# Mutations in a helical minibinder against a Streptomyces pyridoxamine 5'-phosphate oxidase family protein

The starting design was an 84-residue minibinder, modelled with two helices lying against strands and loops of its target, a pyridoxamine 5'-phosphate oxidase family protein from Streptomyces. All structures here were computed rather than measured, and every verdict on binding is a prediction drawn from the modelled interface.

Target sequence: MSQNDAFRSLDRQECLRLLSKVAVGRVVYTRQALPAVLPINFSLDTDASVLLCTSPDSDLVRAIDGVVVAFEADEFDAATRSGWSVVVTGRATVVTEPAEHERLSQDGPMSWMPLQEAVYVRIESEMVTGRELNGARARGNP

Starting binder sequence: SEEEKEEIIKKLEEIAENIEKIIKLLMELLKKVAKERQEVDEETGDAELSEILFGMIEDLIAIIVQLSQAQHEIKKLIEYLRNQ

In silico complex, binder last:
């Protein structure tokens, strides 16, 4: 790949802003010694951590609680050949504090499933890395 | 025996603690490599070096995630032994 404006690295603030524009990402983790990728709805909390909502019986919960994981989100436009991708690397933990769980259940637009048994997982945004592709600006008009 | 089981648990706990220290060192290195890549992009635009640094970022993320998974498996083994 060349440096002709094909890719630009993104800083933390830019990455977090871009993450707030989409609602679906992918958790990359290990299940039974094999890589697994799970598309999942997410949001950012006020501390910039990634919030996931799933069922209490989910294999995801058992696989990632207390584990450092990678979480990826992106948005690309094929017509303009432009977009971005962001990876959050951090420790995932199940939300167990009752007051915190209650707050998330009330503020959780990610709850498109029955709420009575929702489990929330928080991924710390300890490291956020990203890149932007801007291929269509050279072809477009002002 | 219980004595042998407790010594195994103690060694596994020590290994898990050491893995945590390694993860922290790798996370710090990841932060430095990411910062260097941003500086290269801003200062020179050297695409070849930028791609090398991006590959290092990807590799470090993969290493950290795999070590954390290994640590998780060790912690599960400790719990199994304690519940024997």
């Amino acid at each position: 790949m060349s440096q002709n404006d094909a890719f630009r690295s993104l800083d933390r603030q830019e990455c977090l802003r871009l993450l707030s524009k989409v609602a679906v990402g992918r958790v990359v983790y290990t299940r039974q010694a094999l890589p697994a990728v799970l598309p999942i709805n997410f949001s950012l909390d006020t501390d910039a951590s990634v919030l996931l909502c799933t069922s209490p019986d989910s294999d995801l919960v058992r696989a990632i609680d207390g584990v450092v994981v990678a979480f990826e989100a992106d948005e690309f436009d094929a017509a303009t050949r432009s977009g971005w991708s962001v990876v959050v690397t951090g420790r995932a933990t199940v939300v167990t504090e009752p007051a915190e769980h209650e707050r998330l259940s009330q503020d959780g637009p990610m709850s498109w499933m029955p709420l009575q048994e929702a489990v929330y997982v928080r991924i710390e945004s300890e490291m956020v890395t990203g890149r932007e592709l801007n291929g269509a600006r050279a072809r477009g008009n002002p | 025996s219980e004595e042998e089981k407790e010594e195994i648990i103690k060694k596994l706990e020590e290994i898990a603690e050491n893995i945590e220290k390694i993860i922290k060192l790798l996370m710090e290195l990841l932060k430095k490599v990411a910062k260097e890549r941003q500086e290269v992009d801003e200062e020179t635009g050297d695409a070849e070096l930028s791609e090398i640094l991006f590959g290092m970022i990807e590799d470090l993320i993969a290493i950290i995630v795999q070590l954390s998974q290994a640590q998780h498996e060790i912690k599960k083994l400790i719990e199994y032994l304690r519940n024997q």

The binder's first helix ran from the target's Arg91, past Glu126 and Met127, to Ser9 and Asp11. Its second helix ran back from the target's Arg131 and Thr129 to Thr30 and a strand bearing Val67, Val68 and Val69. Each variant was made from, and compared with, the best design at that point, called the parent.

## M27Y+D41L

The binder with M27Y+D41L was predicted to underperform the parent by a wide margin. In the parent's first helix, Met27 rested against the target's Glu126, and Asp41 hydrogen-bonded to the target's Ser9, including its backbone. The variant could not be placed reliably on the target. Leucine cannot make those side-chain hydrogen bonds, and tyrosine is bulkier and stiffer than methionine, so either mutation could have been responsible.

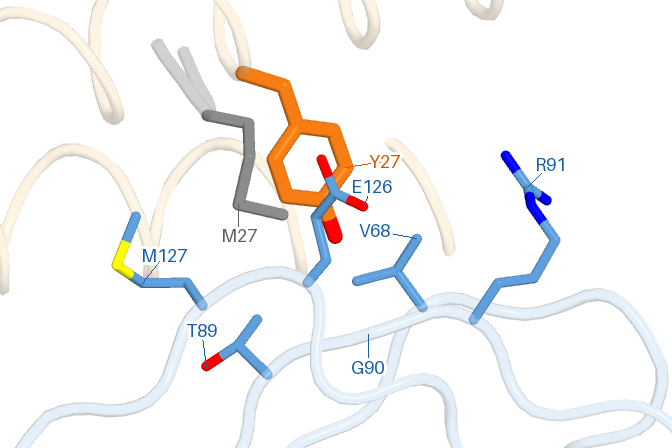
M27Y near the target's Thr89, Arg91, Glu126 and Met127, with the old side chain in gray, the new one in orange and target residues in blue. Only one of the repeated predictions is pictured each time, with dashes for its possible hydrogen bonds; the text follows the consensus of the predictions, so the two can differ.

## K31F+V65F

K31F+V65F rendered the modelled binder far less sticky toward the target. Lys31, in the first helix, had lain against the target's Met127, and Val65, in the second, against the target's Val69. No trustworthy arrangement of the complex emerged. One or both aromatic rings may have been too large for the available space, but their effects could not be separated.

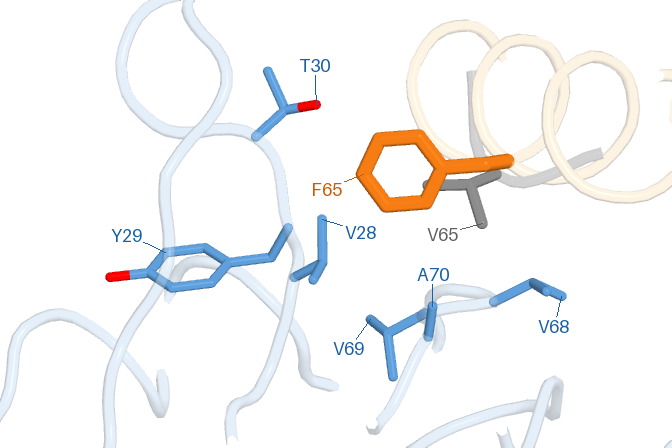
V65F beside the target's Tyr29, Thr30, Val68 and Val69.

## F54W

In simulations of the complex, the F54W variant was predicted to bind about as favorably as the parent, which was retained. Phe54, in the binder's second helix, packed against the target's Arg131. Tryptophan kept that contact and also reached the target's Thr129 and Gly130. The site apparently had room for a larger ring but gained little from it.

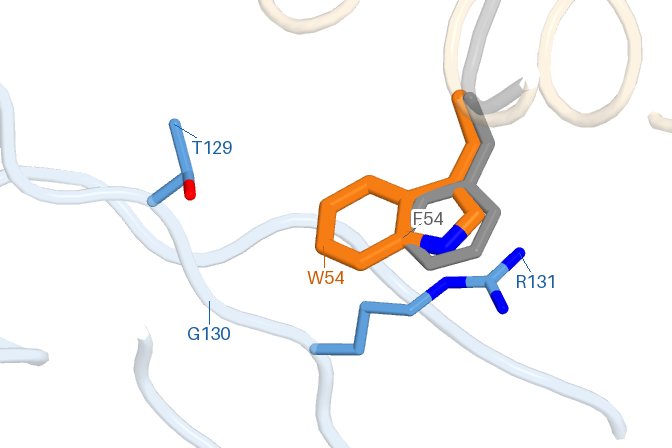
F54W with the target's Thr129, Gly130 and Arg131.

## V65D

The V65D variant's predicted affinity was much lower than the parent's. The binder's Val65 had made a nonpolar contact with the target's Val69, whereas the aspartate variant had no dependable binding geometry. Aspartate is close to valine in size, so the likely cost was that of drawing a charged group out of water and into a hydrophobic patch.

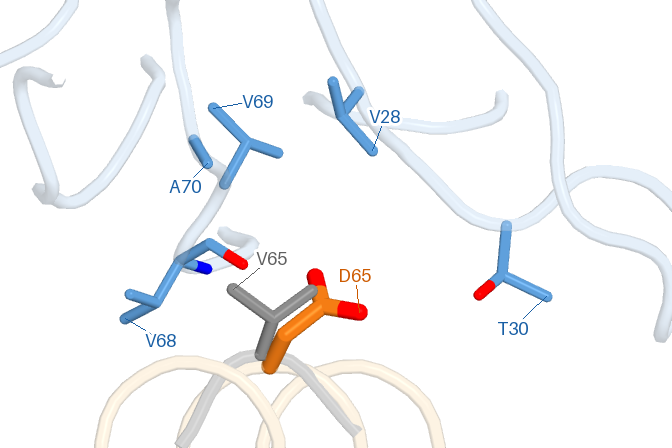
V65D among the target's Val28, Thr30, Val68, Val69 and Ala70.

## E51L

Benchmarked against the parent, the E51L variant ranked lower for predicted binding. Glu51, in the binder's second helix, formed a salt bridge with the target's Arg131, while leucine found no lasting partner. A new contact between the binder's Lys31 and the target's Glu126 did not make up the difference, suggesting that the charge pair was useful.

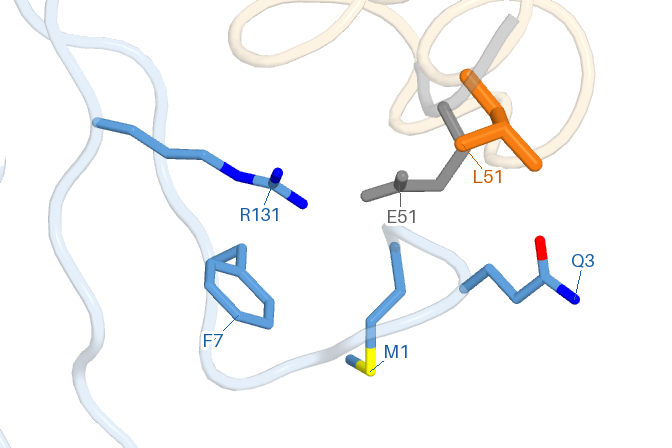
E51L with the target's Gln3, Phe7 and Arg131.

## L30I+V65I

With L30I+V65I, the binder's modelled hold on the target loosened sharply. The parent's Leu30 met the target's Met127 and its Val65 met the target's Val69, but the variant's position was too uncertain to assign contacts. Both mutations preserved hydrophobicity, which points to shape. Isoleucine branches closer to the backbone than leucine and is one carbon larger than valine, and either difference may have disturbed the fit.

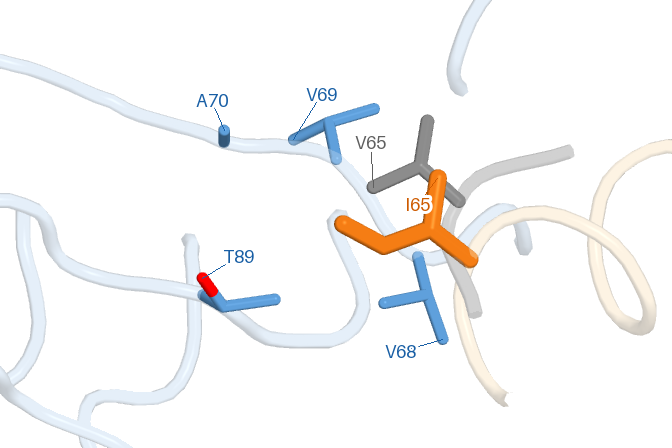
V65I near the target's Val68, Val69, Ala70 and Thr89.

## D46E+F54A

The binder with D46E+F54A was expected to underperform the parent. Position 46, in a binder loop, made no persistent target contact as either aspartate or glutamate. Alanine at position 54 gave up the packing against the target's Arg131, although the binder's Lys31 gained a contact with the target's Glu126. Losing the ring was the more plausible cause, but it was not tested alone.

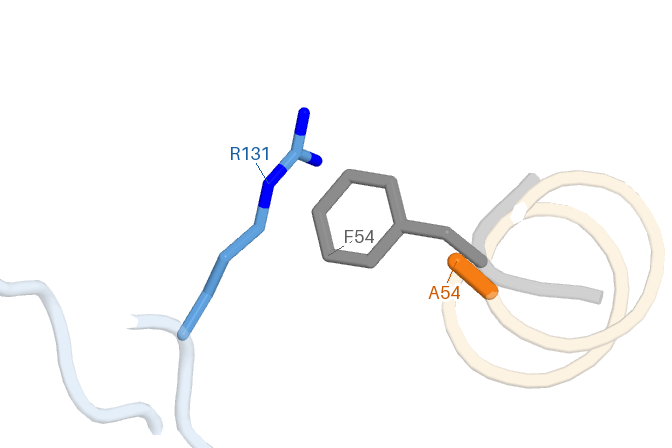
F54A opposite the target's Arg131.

## I57M

I57M made the binder far less sticky in the prediction. Methionine packed against the target's Thr129 from the second helix, as isoleucine had, so the local contact did not explain the drop. In the first helix, however, Gln38 parted from the target's Asp11, and Asp41 lost its hydrogen bond to the backbone of the target's Ser9. The longer, unbranched side chain may have shifted how the whole binder sat.

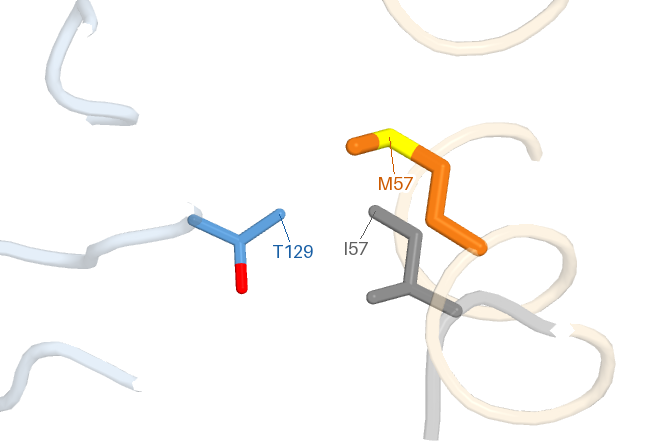
I57M against the target's Thr129.

## Q69G

In the simulated complex, the Q69G variant was predicted to bind more favorably than the parent, and it became the new parent. Gln69, in the binder's second helix, had pressed against the target's Thr30, whereas glycine only grazed Thr30 and Val67. Elsewhere, the binder's Val65 gained a contact with the target's Tyr29, and its Arg37 with the target's Ser9. Glycine usually destabilizes a helix, but here removing the side chain may have let the binder settle closer.

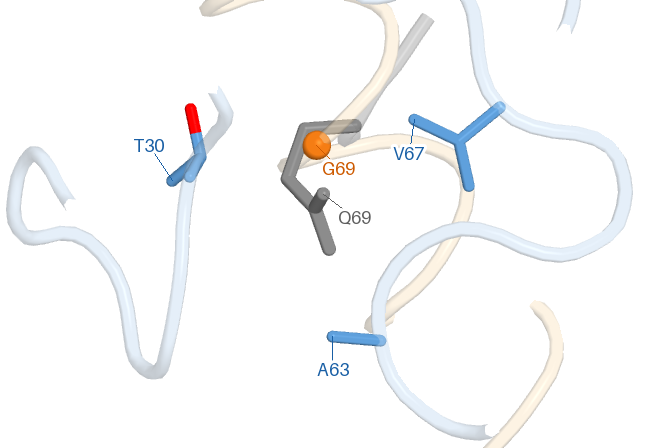
Q69G with the target's Thr30, Ala63 and Val67.

## S68L

The computed affinity of the S68L variant fell far below the parent's. Ser68, in the binder's second helix, both packed against the target's Val68 and hydrogen-bonded to its backbone. With leucine, no convincing complex was obtained. A small hydroxyl side chain suits a close approach to a strand's backbone, and leucine probably crowded the site while removing the hydrogen bond.

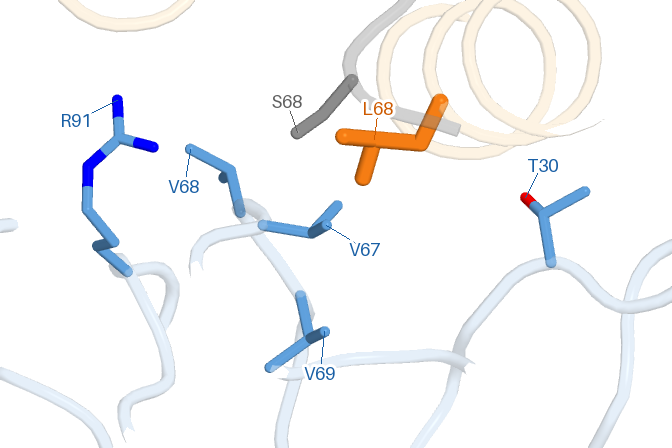
S68L near the target's Val67, Val68, Val69 and Arg91.

## E20Y+I23L

Set against the parent, the E20Y+I23L variant ranked lower in predicted binding. In the first helix, Glu20 had formed a salt bridge with the target's Arg91, and Ile23 had brushed the target's Val68. Neither replacement kept a stable contact. The lost charge pair was the likelier cause, although a contribution from I23L could not be excluded.

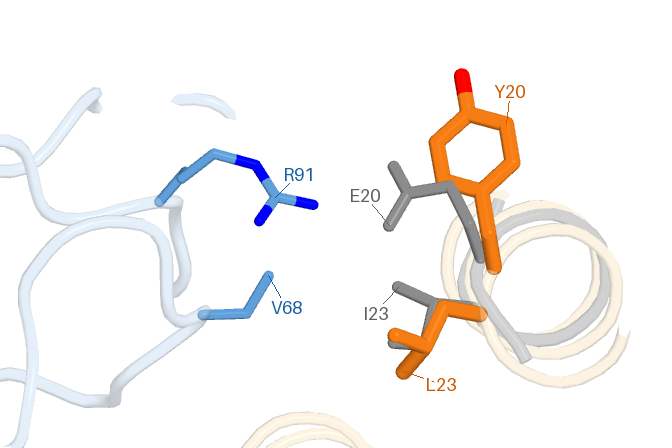
E20Y+I23L with the target's Val68 and Arg91.

## V65W

With V65W, the predicted hold on the target slackened greatly. The binder's Val65 by then packed against both Tyr29 and Val69 of the target, and tryptophan left the binder without a well-defined placement. Together with V65D, this suggested a snug nonpolar site that accepted neither charge nor bulk. The paired variants containing phenylalanine or isoleucine here were consistent with that reading.

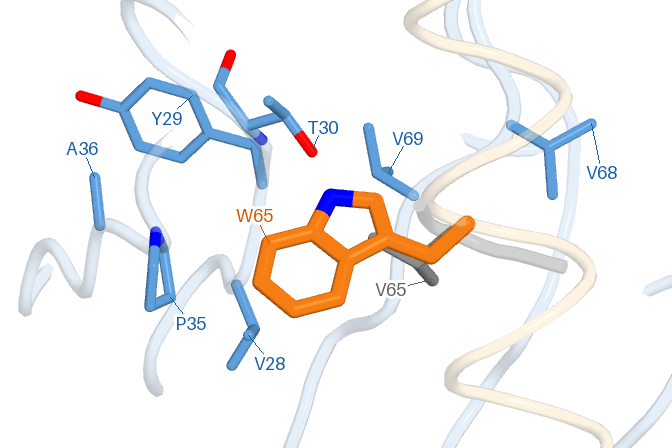
V65W among the target's Val28, Tyr29, Thr30 and Val69.

## A47G

The binder with A47G was predicted roughly to match the parent, and the mutation was not kept. Ala47, early in the second helix, made only a glancing contact with the target's Asp5, and glycine made none that lasted. The methyl group seemed to contribute little at this edge of the interface.

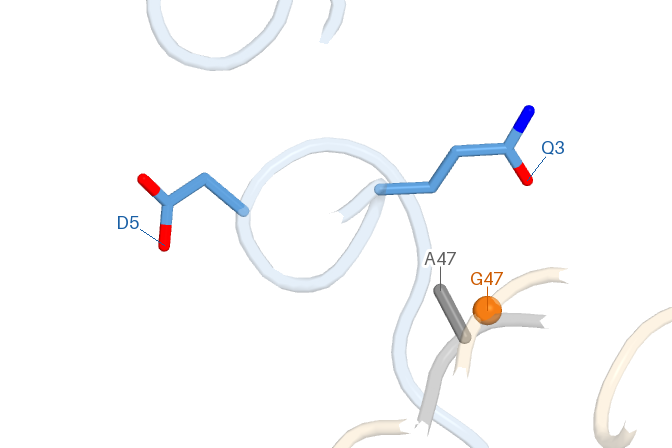
A47G near the target's Gln3 and Asp5.

## F54H+Q66G

F54H+Q66G rendered the modelled binder stickier, and both mutations were carried forward alongside Q69G. In the second helix, histidine at position 54 packed against the target's Arg131 as phenylalanine had, and position 66 skimmed the target's Thr30 both before and after. These contacts did not explain the gain. A more polar ring may have suited the arginine, or glycine may have made room near Thr30, but neither mutation could be credited alone.

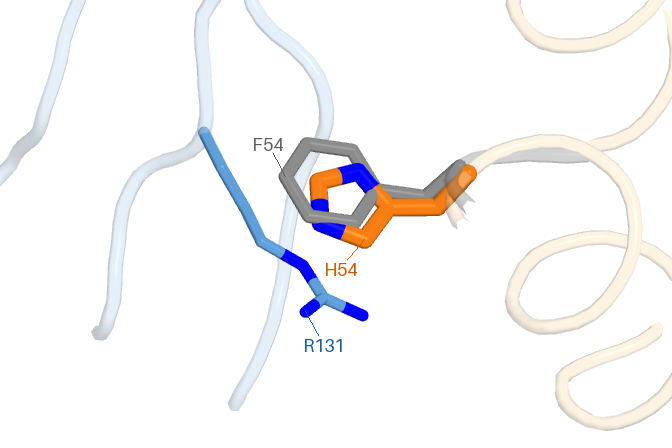
F54H beside the target's Arg131.

## H54T

In simulation, the H54T variant was expected to bind about as favorably as the parent, so histidine stayed. Threonine still packed against the target's Arg131. The binder's Arg37 also came to lie against that arginine, while its Lys31 lost a salt bridge with the target's Glu126. Position 54 apparently did not need a ring, at least when the side chain still reached Arg131.

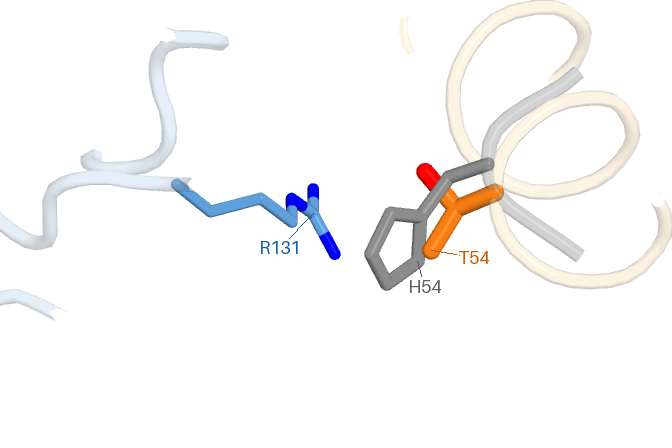
H54T beside the target's Arg131.

## E73M

The E73M variant's predicted affinity was about the same as the parent's, and the mutation was set aside. Glu73, in the binder's second helix, scarcely reached the target's Gln32, while methionine packed against the neighboring Ala33. This small nonpolar contact was probably too peripheral to matter.

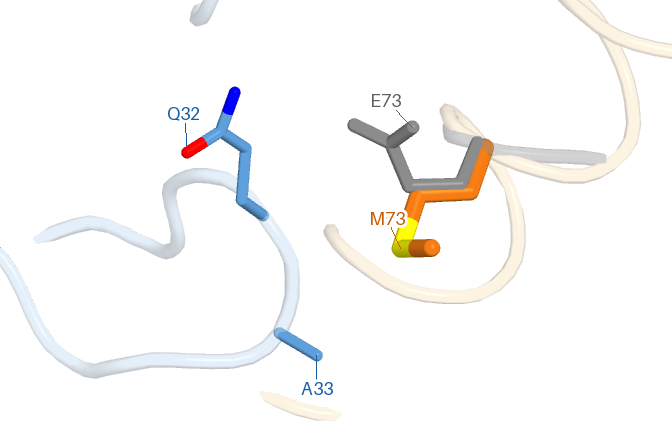
E73M with the target's Gln32 and Ala33.

## R37Q

Compared with the parent, the R37Q variant ranked higher for predicted binding and replaced it. Arg37, in the binder's first helix, had packed against the target's Ser9 and hydrogen-bonded to the backbone of the target's Gly130. Glutamine kept only the Ser9 contact, so the gain came despite a lost hydrogen bond. Arg37 had lain close to the target's Arg131 in the starting design, and a neutral side chain plausibly relieved repulsion between the two positive charges.

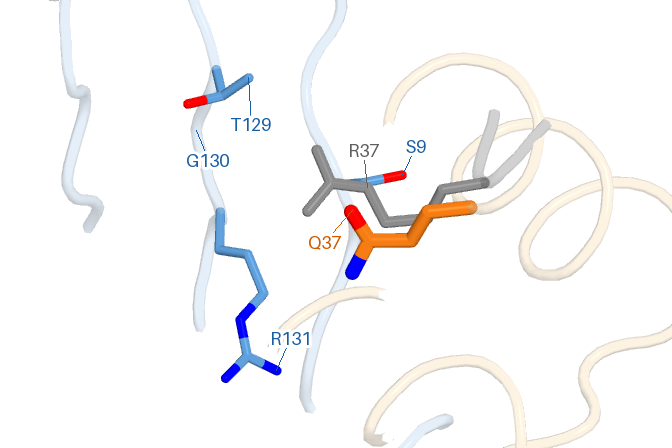
R37Q with the target's Ser9, Thr129, Gly130 and Arg131.

## L30A

With L30A, the computed hold on the target was essentially unchanged, and the parent was kept. Alanine still touched the target's Met127, which the binder's Met27 now also reached. The binder's Lys31 gained a contact with the target's Glu126, though its Glu28 came near that same negative charge. In the second helix, Ile57, Ile61 and Val65 lost contacts with the target's Thr129, Val87 and Ala70, respectively. The gains and losses may have offset each other.

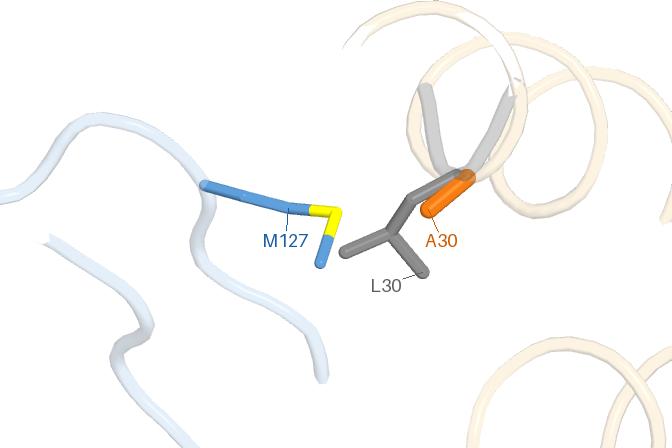
L30A against the target's Met127.

## The resulting design

The best design overall carried R37Q+F54H+Q66G+Q69G. It was predicted to bind far better than the starting design, and its interface was modelled with confidence.

Final binder sequence: SEEEKEEIIKKLEEIAENIEKIIKLLMELLKKVAKEQQEVDEETGDAELSEILHGMIEDLIAIIVGLSGAQHEIKKLIEYLRNQ

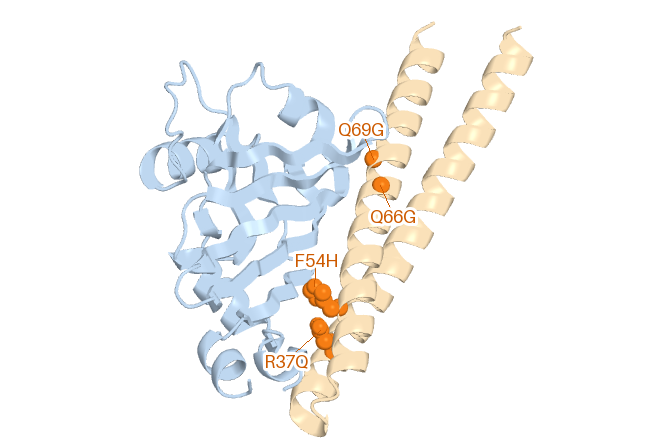
The whole final complex, with the target in pale blue, the binder in pale orange and the side chains that differ from the start as orange spheres.

## What the predictions favor against this target

The predictions favored a close fit of the second helix against the target's strands. Position 65 called for a small nonpolar side chain, with valine packing against the target's Tyr29, Val69 and Ala70 and making a backbone hydrogen bond to its Thr30. Position 68 favored serine, hydrogen-bonded to the backbone of the target's Val68, and position 57 preferred isoleucine to methionine against the target's Thr129. Near the target's Thr30, glycine was favored at binder position 69, and at position 66 when paired with F54H.

Around this core, the predictions favored acidic or neutral partners for the target's arginines. Binder Glu51 paired with Arg131, and neutral Gln37 was preferred to an arginine nearby. Position 54 accepted several side chains that reached Arg131, with histidine also hydrogen-bonding to it in the final model. The binder's Glu20, paired with the target's Arg91, and its Asp41, bonded to the target's Ser9, appeared worth preserving, although each was changed only alongside another mutation.

Extra nonpolar surface at positions 54 and 73 brought no predicted benefit. The changes to avoid, by these predictions, were bulk or charge at position 65, a large nonpolar residue at 68, methionine at 57, loss of the acid at 51 and a positive charge at 37.